# Shaping a nanobody interface on a fungal 3-oxoacyl-ACP reductase

The target was 3-oxoacyl-[acyl-carrier protein] reductase from leotiomyceta, possibly just one domain of it: MASLEGKVIAVTGAASGIGRAVARECASRNARLALADVQRKQLEEFAKELESEGTEVTATVVDVSDSDSVDRWIGATIDHYGRLDGAANIAGIEGDEKVFLITTRSL

The starting binder was a nanobody (VHH): EVQLVESGGGLVQPGGSLRLSCVGSGRNSIIVSAGWYRQAPGQEPEFLARIRLISPPKYADSVKGRFTISRDLAKSTVYLQMDYLKPEDTAVYYCNARFSLRGEEAWGQGTQVTVSS

Residues are numbered sequentially along each chain, without an antibody numbering scheme. All structures and changes in binding were computed predictions, and none was measured in the lab.

The site centred on a helical stretch of the target from Ser67 to Asp79. It offered hydrophobic side chains (Val70, Ile74, Ile78), charged ones (Asp68, Asp71, Arg72, Asp79) and the small Gly75, with strand and loop residues alongside. The nanobody met it with all three binding loops: Ile30, Val32 and Ser33 in CDR1; Arg52, Leu53 and Ile54 in CDR2; and Arg98 and Ser100 in CDR3. Each mutant was made from, and compared with, the best design so far, called the template.

## CDR1 and CDR2 along the helix

With S33Y, the modelled interaction got much weaker. The binder's Ser33 had formed a hydrogen bond to the target's Asp71, and the mutant could not be placed reliably. Tyrosine also has a hydroxyl, but carries it on a long ring that probably did not fit so close to the helix.

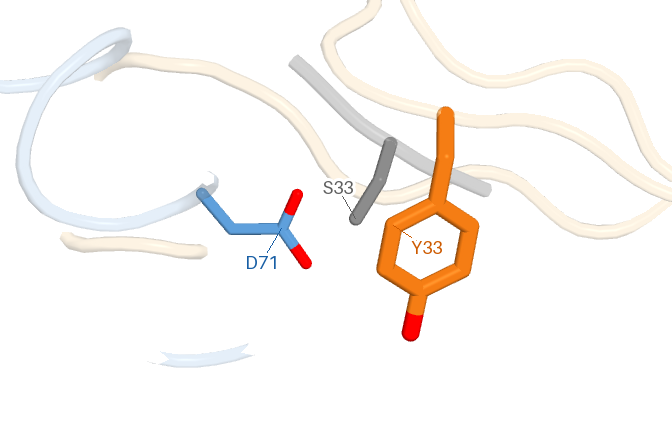
S33Y beside Asp71, with the old side chain in gray, the new one in orange and the target's residue in blue. Dashes in these pictures mark polar contacts in a single prediction; the discussion ignores those that don't recur across predictions.

I30Y came out behind in the prediction. The binder's Ile30 had rested against the target's Ile78, Thr104 and Leu107, whereas Tyr30 kept only Thr104. Losing both hydrophobic partners suggests that the branched isoleucine matched this patch better than a flat ring did.

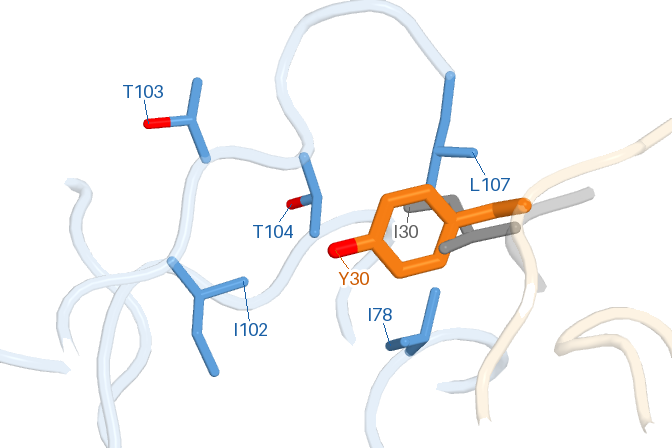
I30Y among the target's Ile78, Thr104 and Leu107.

Together, V32M and I54L made a far poorer predicted binder, with no dependable binding geometry. The binder's Val32 had touched the target's Asp71 and Ile74, while its Ile54 lay against Val70, Ile74, Ala87 and Phe100 and made a backbone hydrogen bond to Asn89. Both replacements were hydrophobic, so length or branching probably mattered, though neither change could be blamed alone.

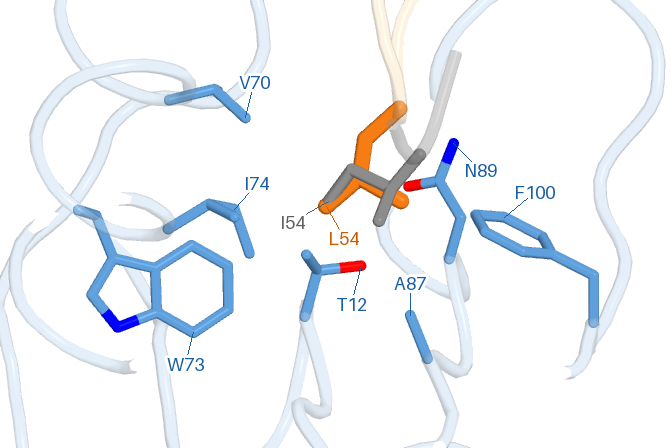
I54L surrounded by the target's Val70, Ile74, Ala87, Asn89 and Phe100.

## Around the target's Asp71 and Arg72

R52S with G103F came out ahead in the prediction. The binder's Arg52 had contacted the target's Ser67 and formed a salt bridge with Asp71, while Ser52 only grazed Asp71. In CDR3, Gly103 had made no lasting contact, but Phe103 lay against the target's Asp71 and Arg72. The binder's Val32, Ser33 and Leu53 also gained packing against Gly75, Asp71 and Ile74, respectively.

Charged side chains have carbon stems that a ring can cover, and this may have outweighed the lost salt bridge, although the comparison could not divide the credit. Both changes were carried forward in the new template.

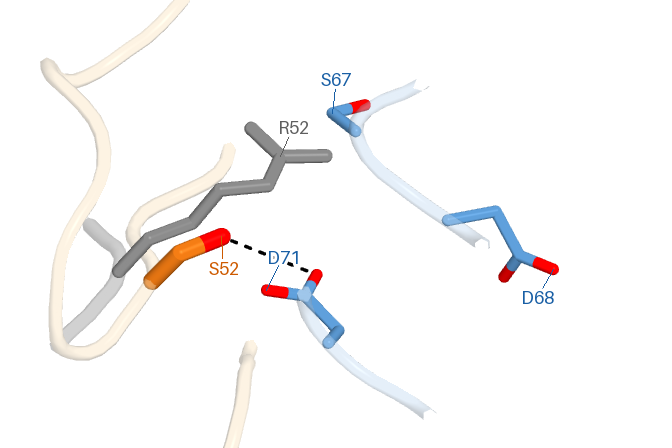
R52S near the target's Ser67, Asp68 and Asp71.

After I30L and L101S, the modelled interaction became far weaker, and the binder's placement was uncertain. In the template, Ile30 touched the target's Ile78 and Thr104, while Leu101 only brushed Asp79. Altered branching at 30 could have spoiled the fit, but serine at 101 could also have unsettled CDR3.

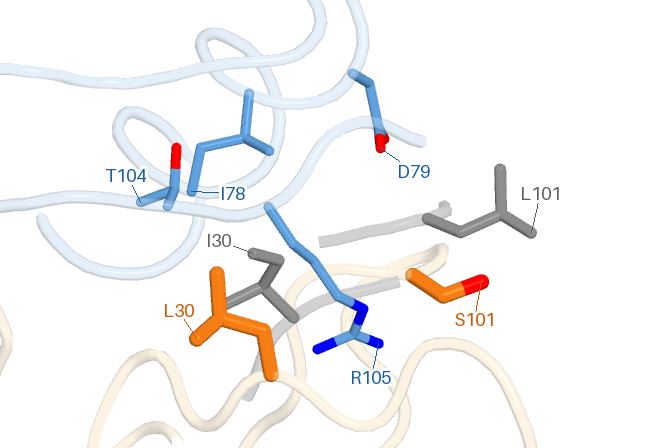
I30L and L101S with the target's Ile78, Asp79 and Thr104.

F103L fell far behind in the prediction. Leu103 still touched the target's Asp71 and Arg72, but the binder's Val32 and Ser100 lost Gly75, and Ser33 lost its packing on Asp71. New contacts did not compensate: the binder's Ile54 reached Trp73, and its Arg98 formed salt bridges with Asp68 and Asp71. The ring may therefore have helped seat the other loops on the helix.

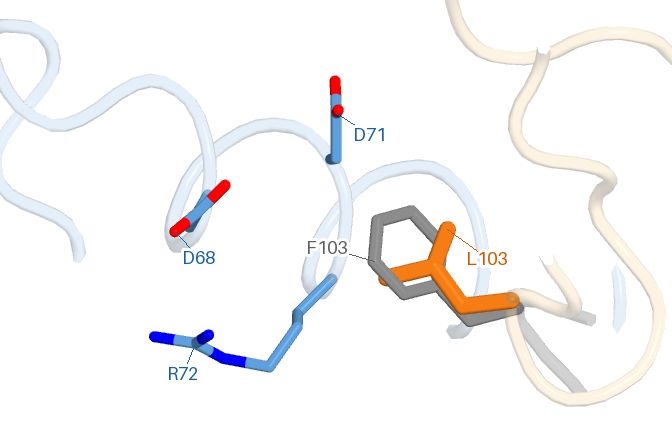
F103L beside the target's Asp68, Asp71 and Arg72.

The mutant carrying V32I and F103S was a much poorer predicted binder. Ile32 kept valine's contacts with the target's Asp71, Ile74 and Gly75, but Ser103 scarcely reached Asp71 and Arg72. The binder's Ser33, Leu53 and Ser100 each lost packing on the helix, and the Arg98 salt bridges appeared again. The resemblance to F103L pointed toward the missing ring without clearing V32I.

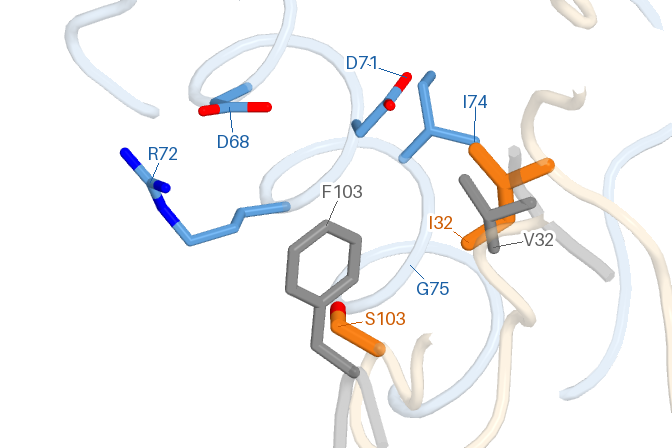
V32I and F103S with the target's Asp71, Arg72, Ile74 and Gly75.

## The helix face and its hydrophobic flank

S100G made the modelled interaction much weaker. The binder's Ser100 had sat against the target's Gly75 and Ile78, whereas Gly100 only skimmed these and Asp79. The binder's Val32, Ser33 and Leu53 lost packing too, while Arg98 paired with Asp68 and Asp71. Glycine removes the side chain and frees the backbone, and either effect could have loosened the fit.

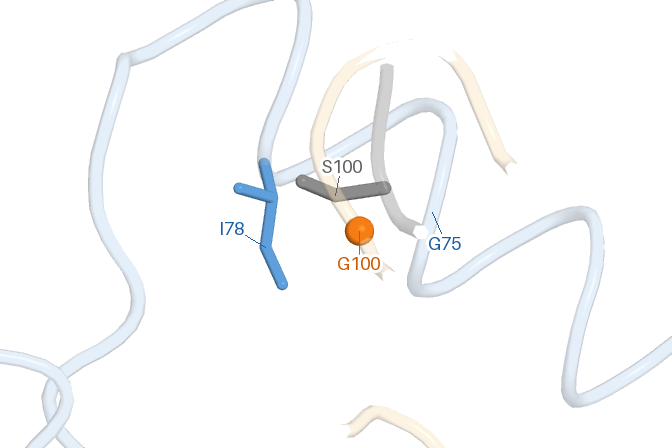
S100G facing the target's Gly75 and Ile78.

Combining I30S with I54F put the mutant far behind in the prediction, and no trustworthy arrangement emerged. The template's Ile30 had covered the target's Ile78 and Thr104, and its Ile54 had fitted against Val70, Ile74 and Ala87. Serine plausibly offered too little hydrophobic surface and phenylalanine too much bulk, but their effects were not separated.

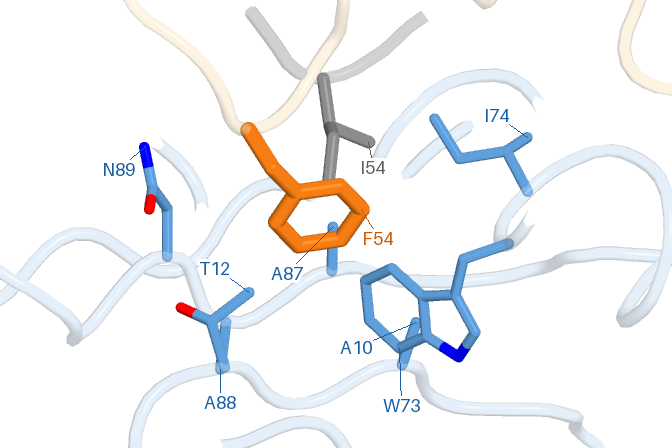
I54F among the target's Trp73, Ile74, Ala87 and Asn89.

F103M gave a far poorer predicted binder. Like leucine, methionine kept contact with the target's Asp71 and Arg72, and the binder's Arg98 gained its salt bridges. Yet the binder's Val32, Ser33 and Leu53 lost packing on Gly75, Asp71 and Ile74. A flexible hydrophobic chain apparently could not replace a broad, rigid ring.

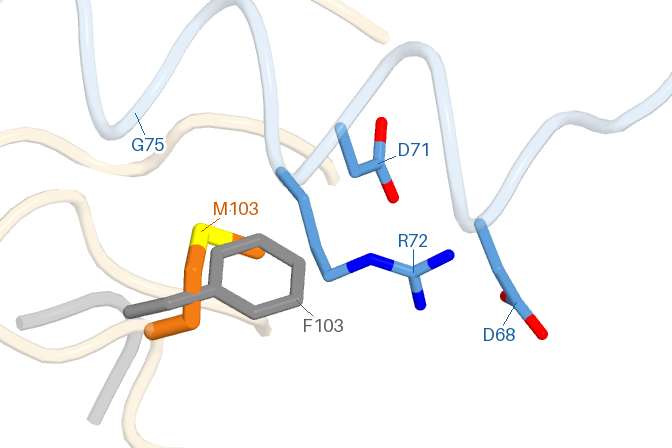
F103M near the target's Asp71, Arg72 and Gly75.

With V32A and F103Y, the modelled interaction weakened greatly, leaving no reliable contacts to inspect. Alanine would trim the surface that the binder's Val32 presented to the target's Asp71, Ile74 and Gly75. Tyrosine would keep the ring beside Asp71 and Arg72 but add a hydroxyl needing room. Either change might have been responsible.

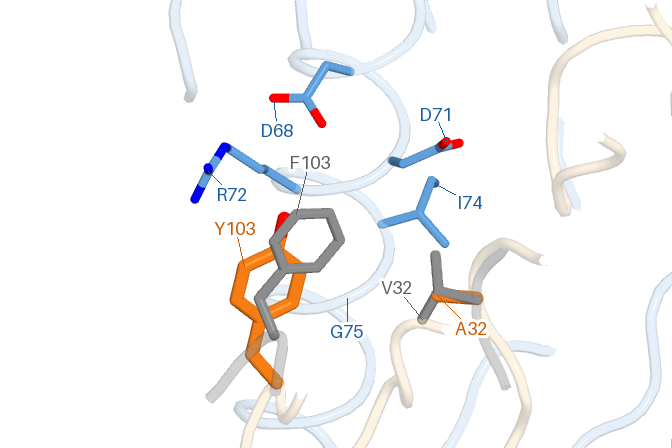
V32A and F103Y laid onto the template's pose, with the target's Asp71, Arg72, Ile74 and Gly75.

L101I came out about level in the prediction and was not kept. Like leucine, the binder's Ile101 hardly met the target's Asp79. The neighbouring Arg102 gained a backbone hydrogen bond to Asp79, while Ser100 lost contact with Gly75. Neither hydrocarbon side chain seemed to offer much to an acidic partner.

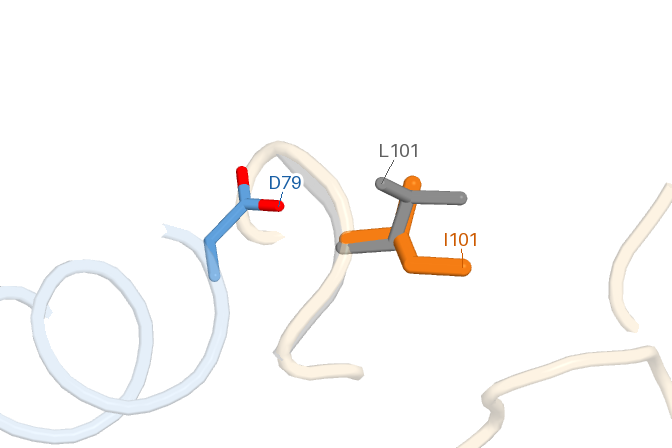
L101I next to the target's Asp79.

L53R left the mutant far behind in the prediction, without a credible docked position. The binder's Leu53 had leaned on the target's Ile74. Arginine probably brought a charge into a largely hydrophobic patch, where shedding its surrounding water would be costly.

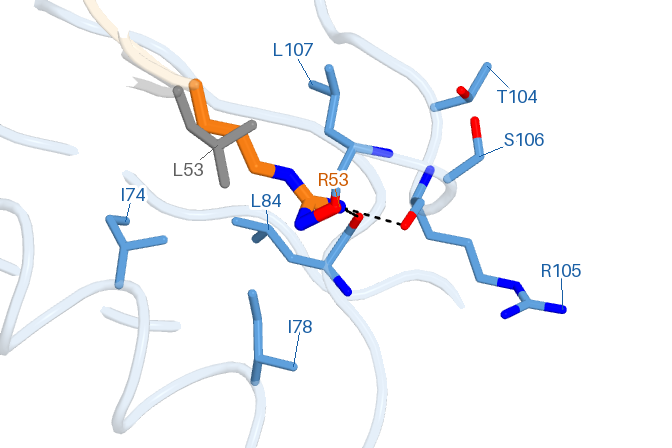
L53R with the target's Ile74, Ile78, Leu84 and Leu107.

F103R produced a much poorer predicted binder. Despite the nearby acids, Arg103 lay only against the target's like-charged Arg72 and gave up phenylalanine's contact with Asp71. The binder's Val32, Ser33 and Leu53 again lost packing as its Arg98 gained salt bridges. Together with the leucine and methionine results, this suggested that phenylalanine's shape was what suited the position.

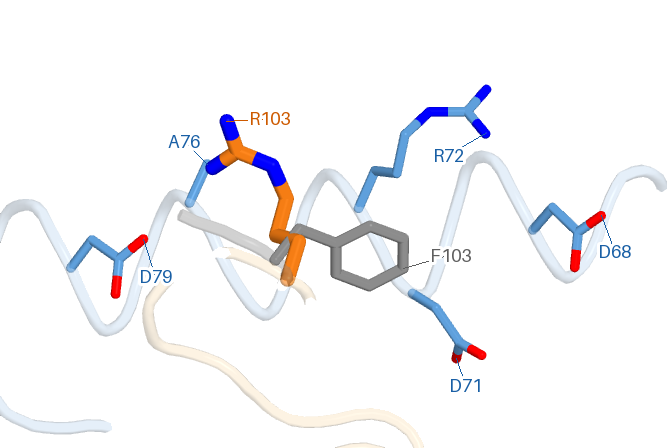
F103R beside the target's Asp68, Asp71 and Arg72.

On making S100I, the modelled interaction got far weaker, and the complex had no well-defined arrangement. The binder's Ser100 had fitted against the target's Ile78 and Gly75, where the lack of a side chain allows a close approach. Since glycine had also fared badly, the position seemed to need a side chain, but a small one.

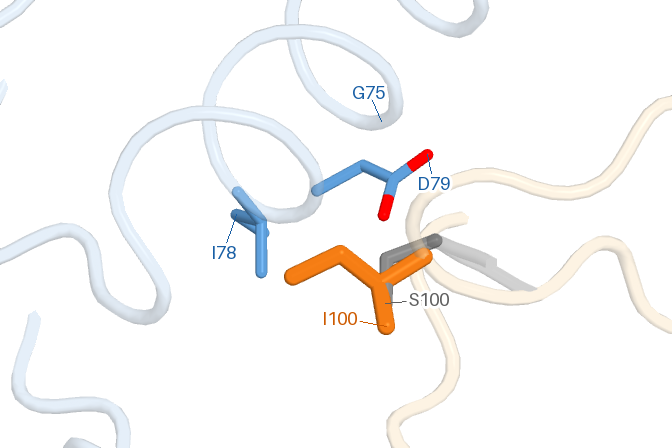
S100I laid onto the template's pose, near the target's Gly75, Ile78 and Asp79.

L53F finished far behind in the prediction. Phe53 kept leucine's contact with the target's Ile74 and added Ile78 and Leu84, while the binder's Ile54 gained packing on Asn89. In CDR1, however, Ile30, Val32 and Ser33 lost packing on Thr104, Gly75 and Asp71. The larger ring may have gained its own contacts by displacing the neighbouring loop.

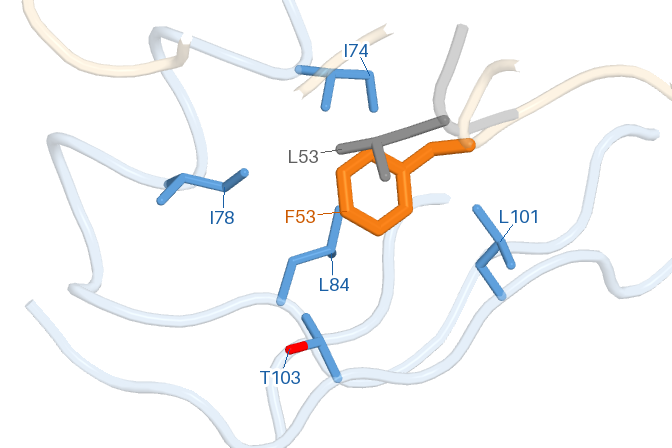
L53F among the target's Ile74, Ile78 and Leu84.

V32I paired with F103G was a far poorer predicted binder that could not be positioned with confidence. Glycine removed the ring that had covered the target's Asp71 and Arg72, while isoleucine enlarged the residue facing Ile74 and Gly75. The result agreed with the other replacements of the binder's Phe103, but V32I was never tested alone.

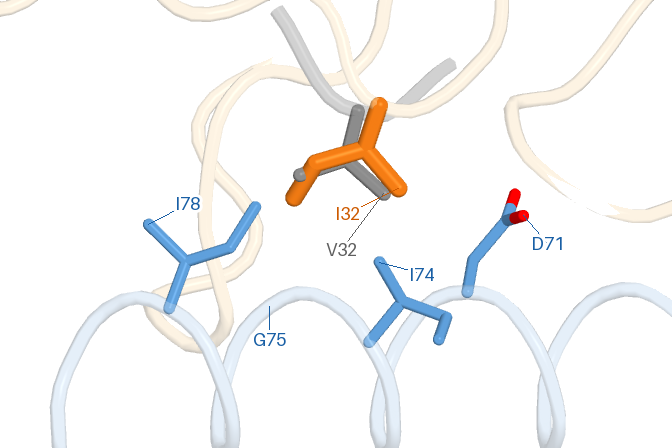
V32I facing the target's Asp71, Ile74, Gly75 and Ile78.

## The helix end at Asp79 and the adjoining surface

With L101R, the modelled interaction got stronger. The binder's Leu101 had only brushed the target's Asp79, whereas Arg101 settled against it. A long, positively charged side chain suits an acidic residue at the edge of an interface, so reach and charge attraction probably both helped, although no salt bridge was seen. This mutant became the template.

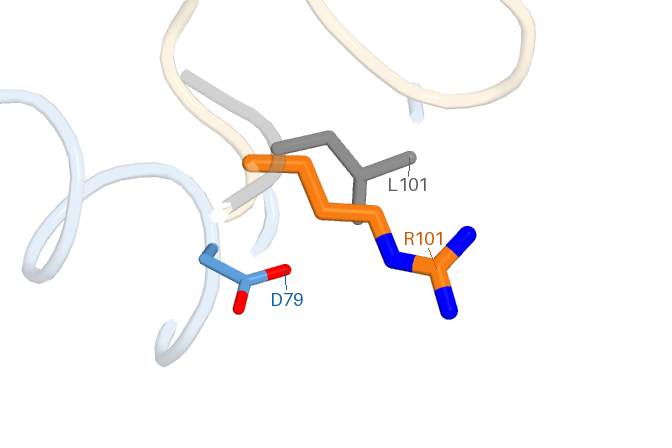
L101R next to the target's Asp79.

I54Y together with S100I came out far behind in the prediction, with no convincing placement. The template's Ile54 had nestled against the target's Val70, Ile74 and Ala87, and its Ser100 against Gly75 and Ile78. Both changes added bulk, but S100I had already been damaging alone, so tyrosine's own effect remained unknown.

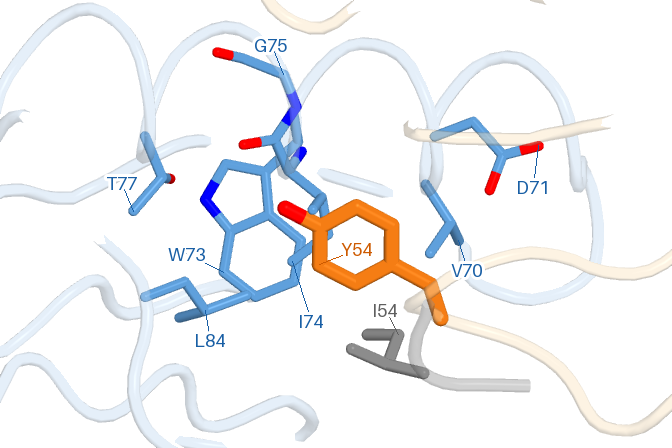
I54Y laid onto the template's pose, among the target's Val70, Trp73, Ile74 and Leu84.

## The whole interface

The best design carried R52S, L101R and G103F: EVQLVESGGGLVQPGGSLRLSCVGSGRNSIIVSAGWYRQAPGQEPEFLARISLISPPKYADSVKGRFTISRDLAKSTVYLQMDYLKPEDTAVYYCNARFSRRFEEAWGQGTQVTVSS

It was a far better predicted binder than the starting nanobody, and its interface was modelled with moderate confidence.

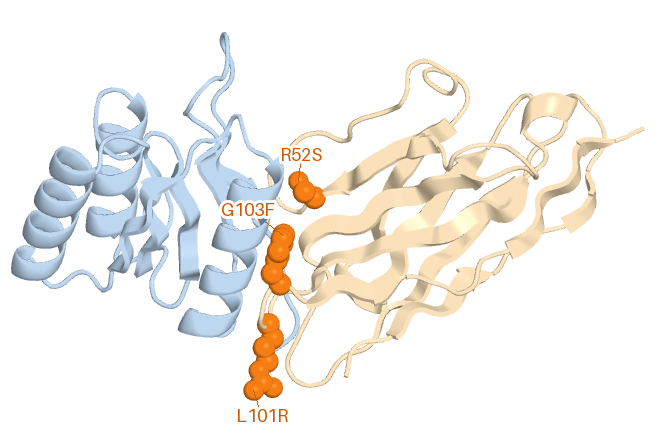
The final complex, with the target in pale blue, the binder in pale orange and the side chains changed by R52S, L101R and G103F as orange spheres.

The predictions favored aliphatic side chains on the target's hydrophobic flank: the binder's Ile30 against Ile78, Val32 and Leu53 against Ile74, and Ile54 against Val70, Ile74 and Ala87, with its backbone bonded to Asn89. Close to the helix they favored small residues, with the binder's Ser33 hydrogen-bonded to Asp71 and its Ser100 over Gly75. On the target's charged residues, they preferred phenylalanine at binder position 103, across Asp71 and Arg72, and arginine at 101, beside Asp79. Serine at 52 was accepted, though it was introduced only alongside Phe103.

They disfavored bulk at binder positions 33 and 100, glycine at 100, the rings tried at 30 and 53, a positive charge at 53, and every tested replacement of Phe103. Salt bridges from the binder's Arg98 appeared only in poorer predicted binders, so the predictions favored keeping all three loops seated on the helix over adding charge pairs.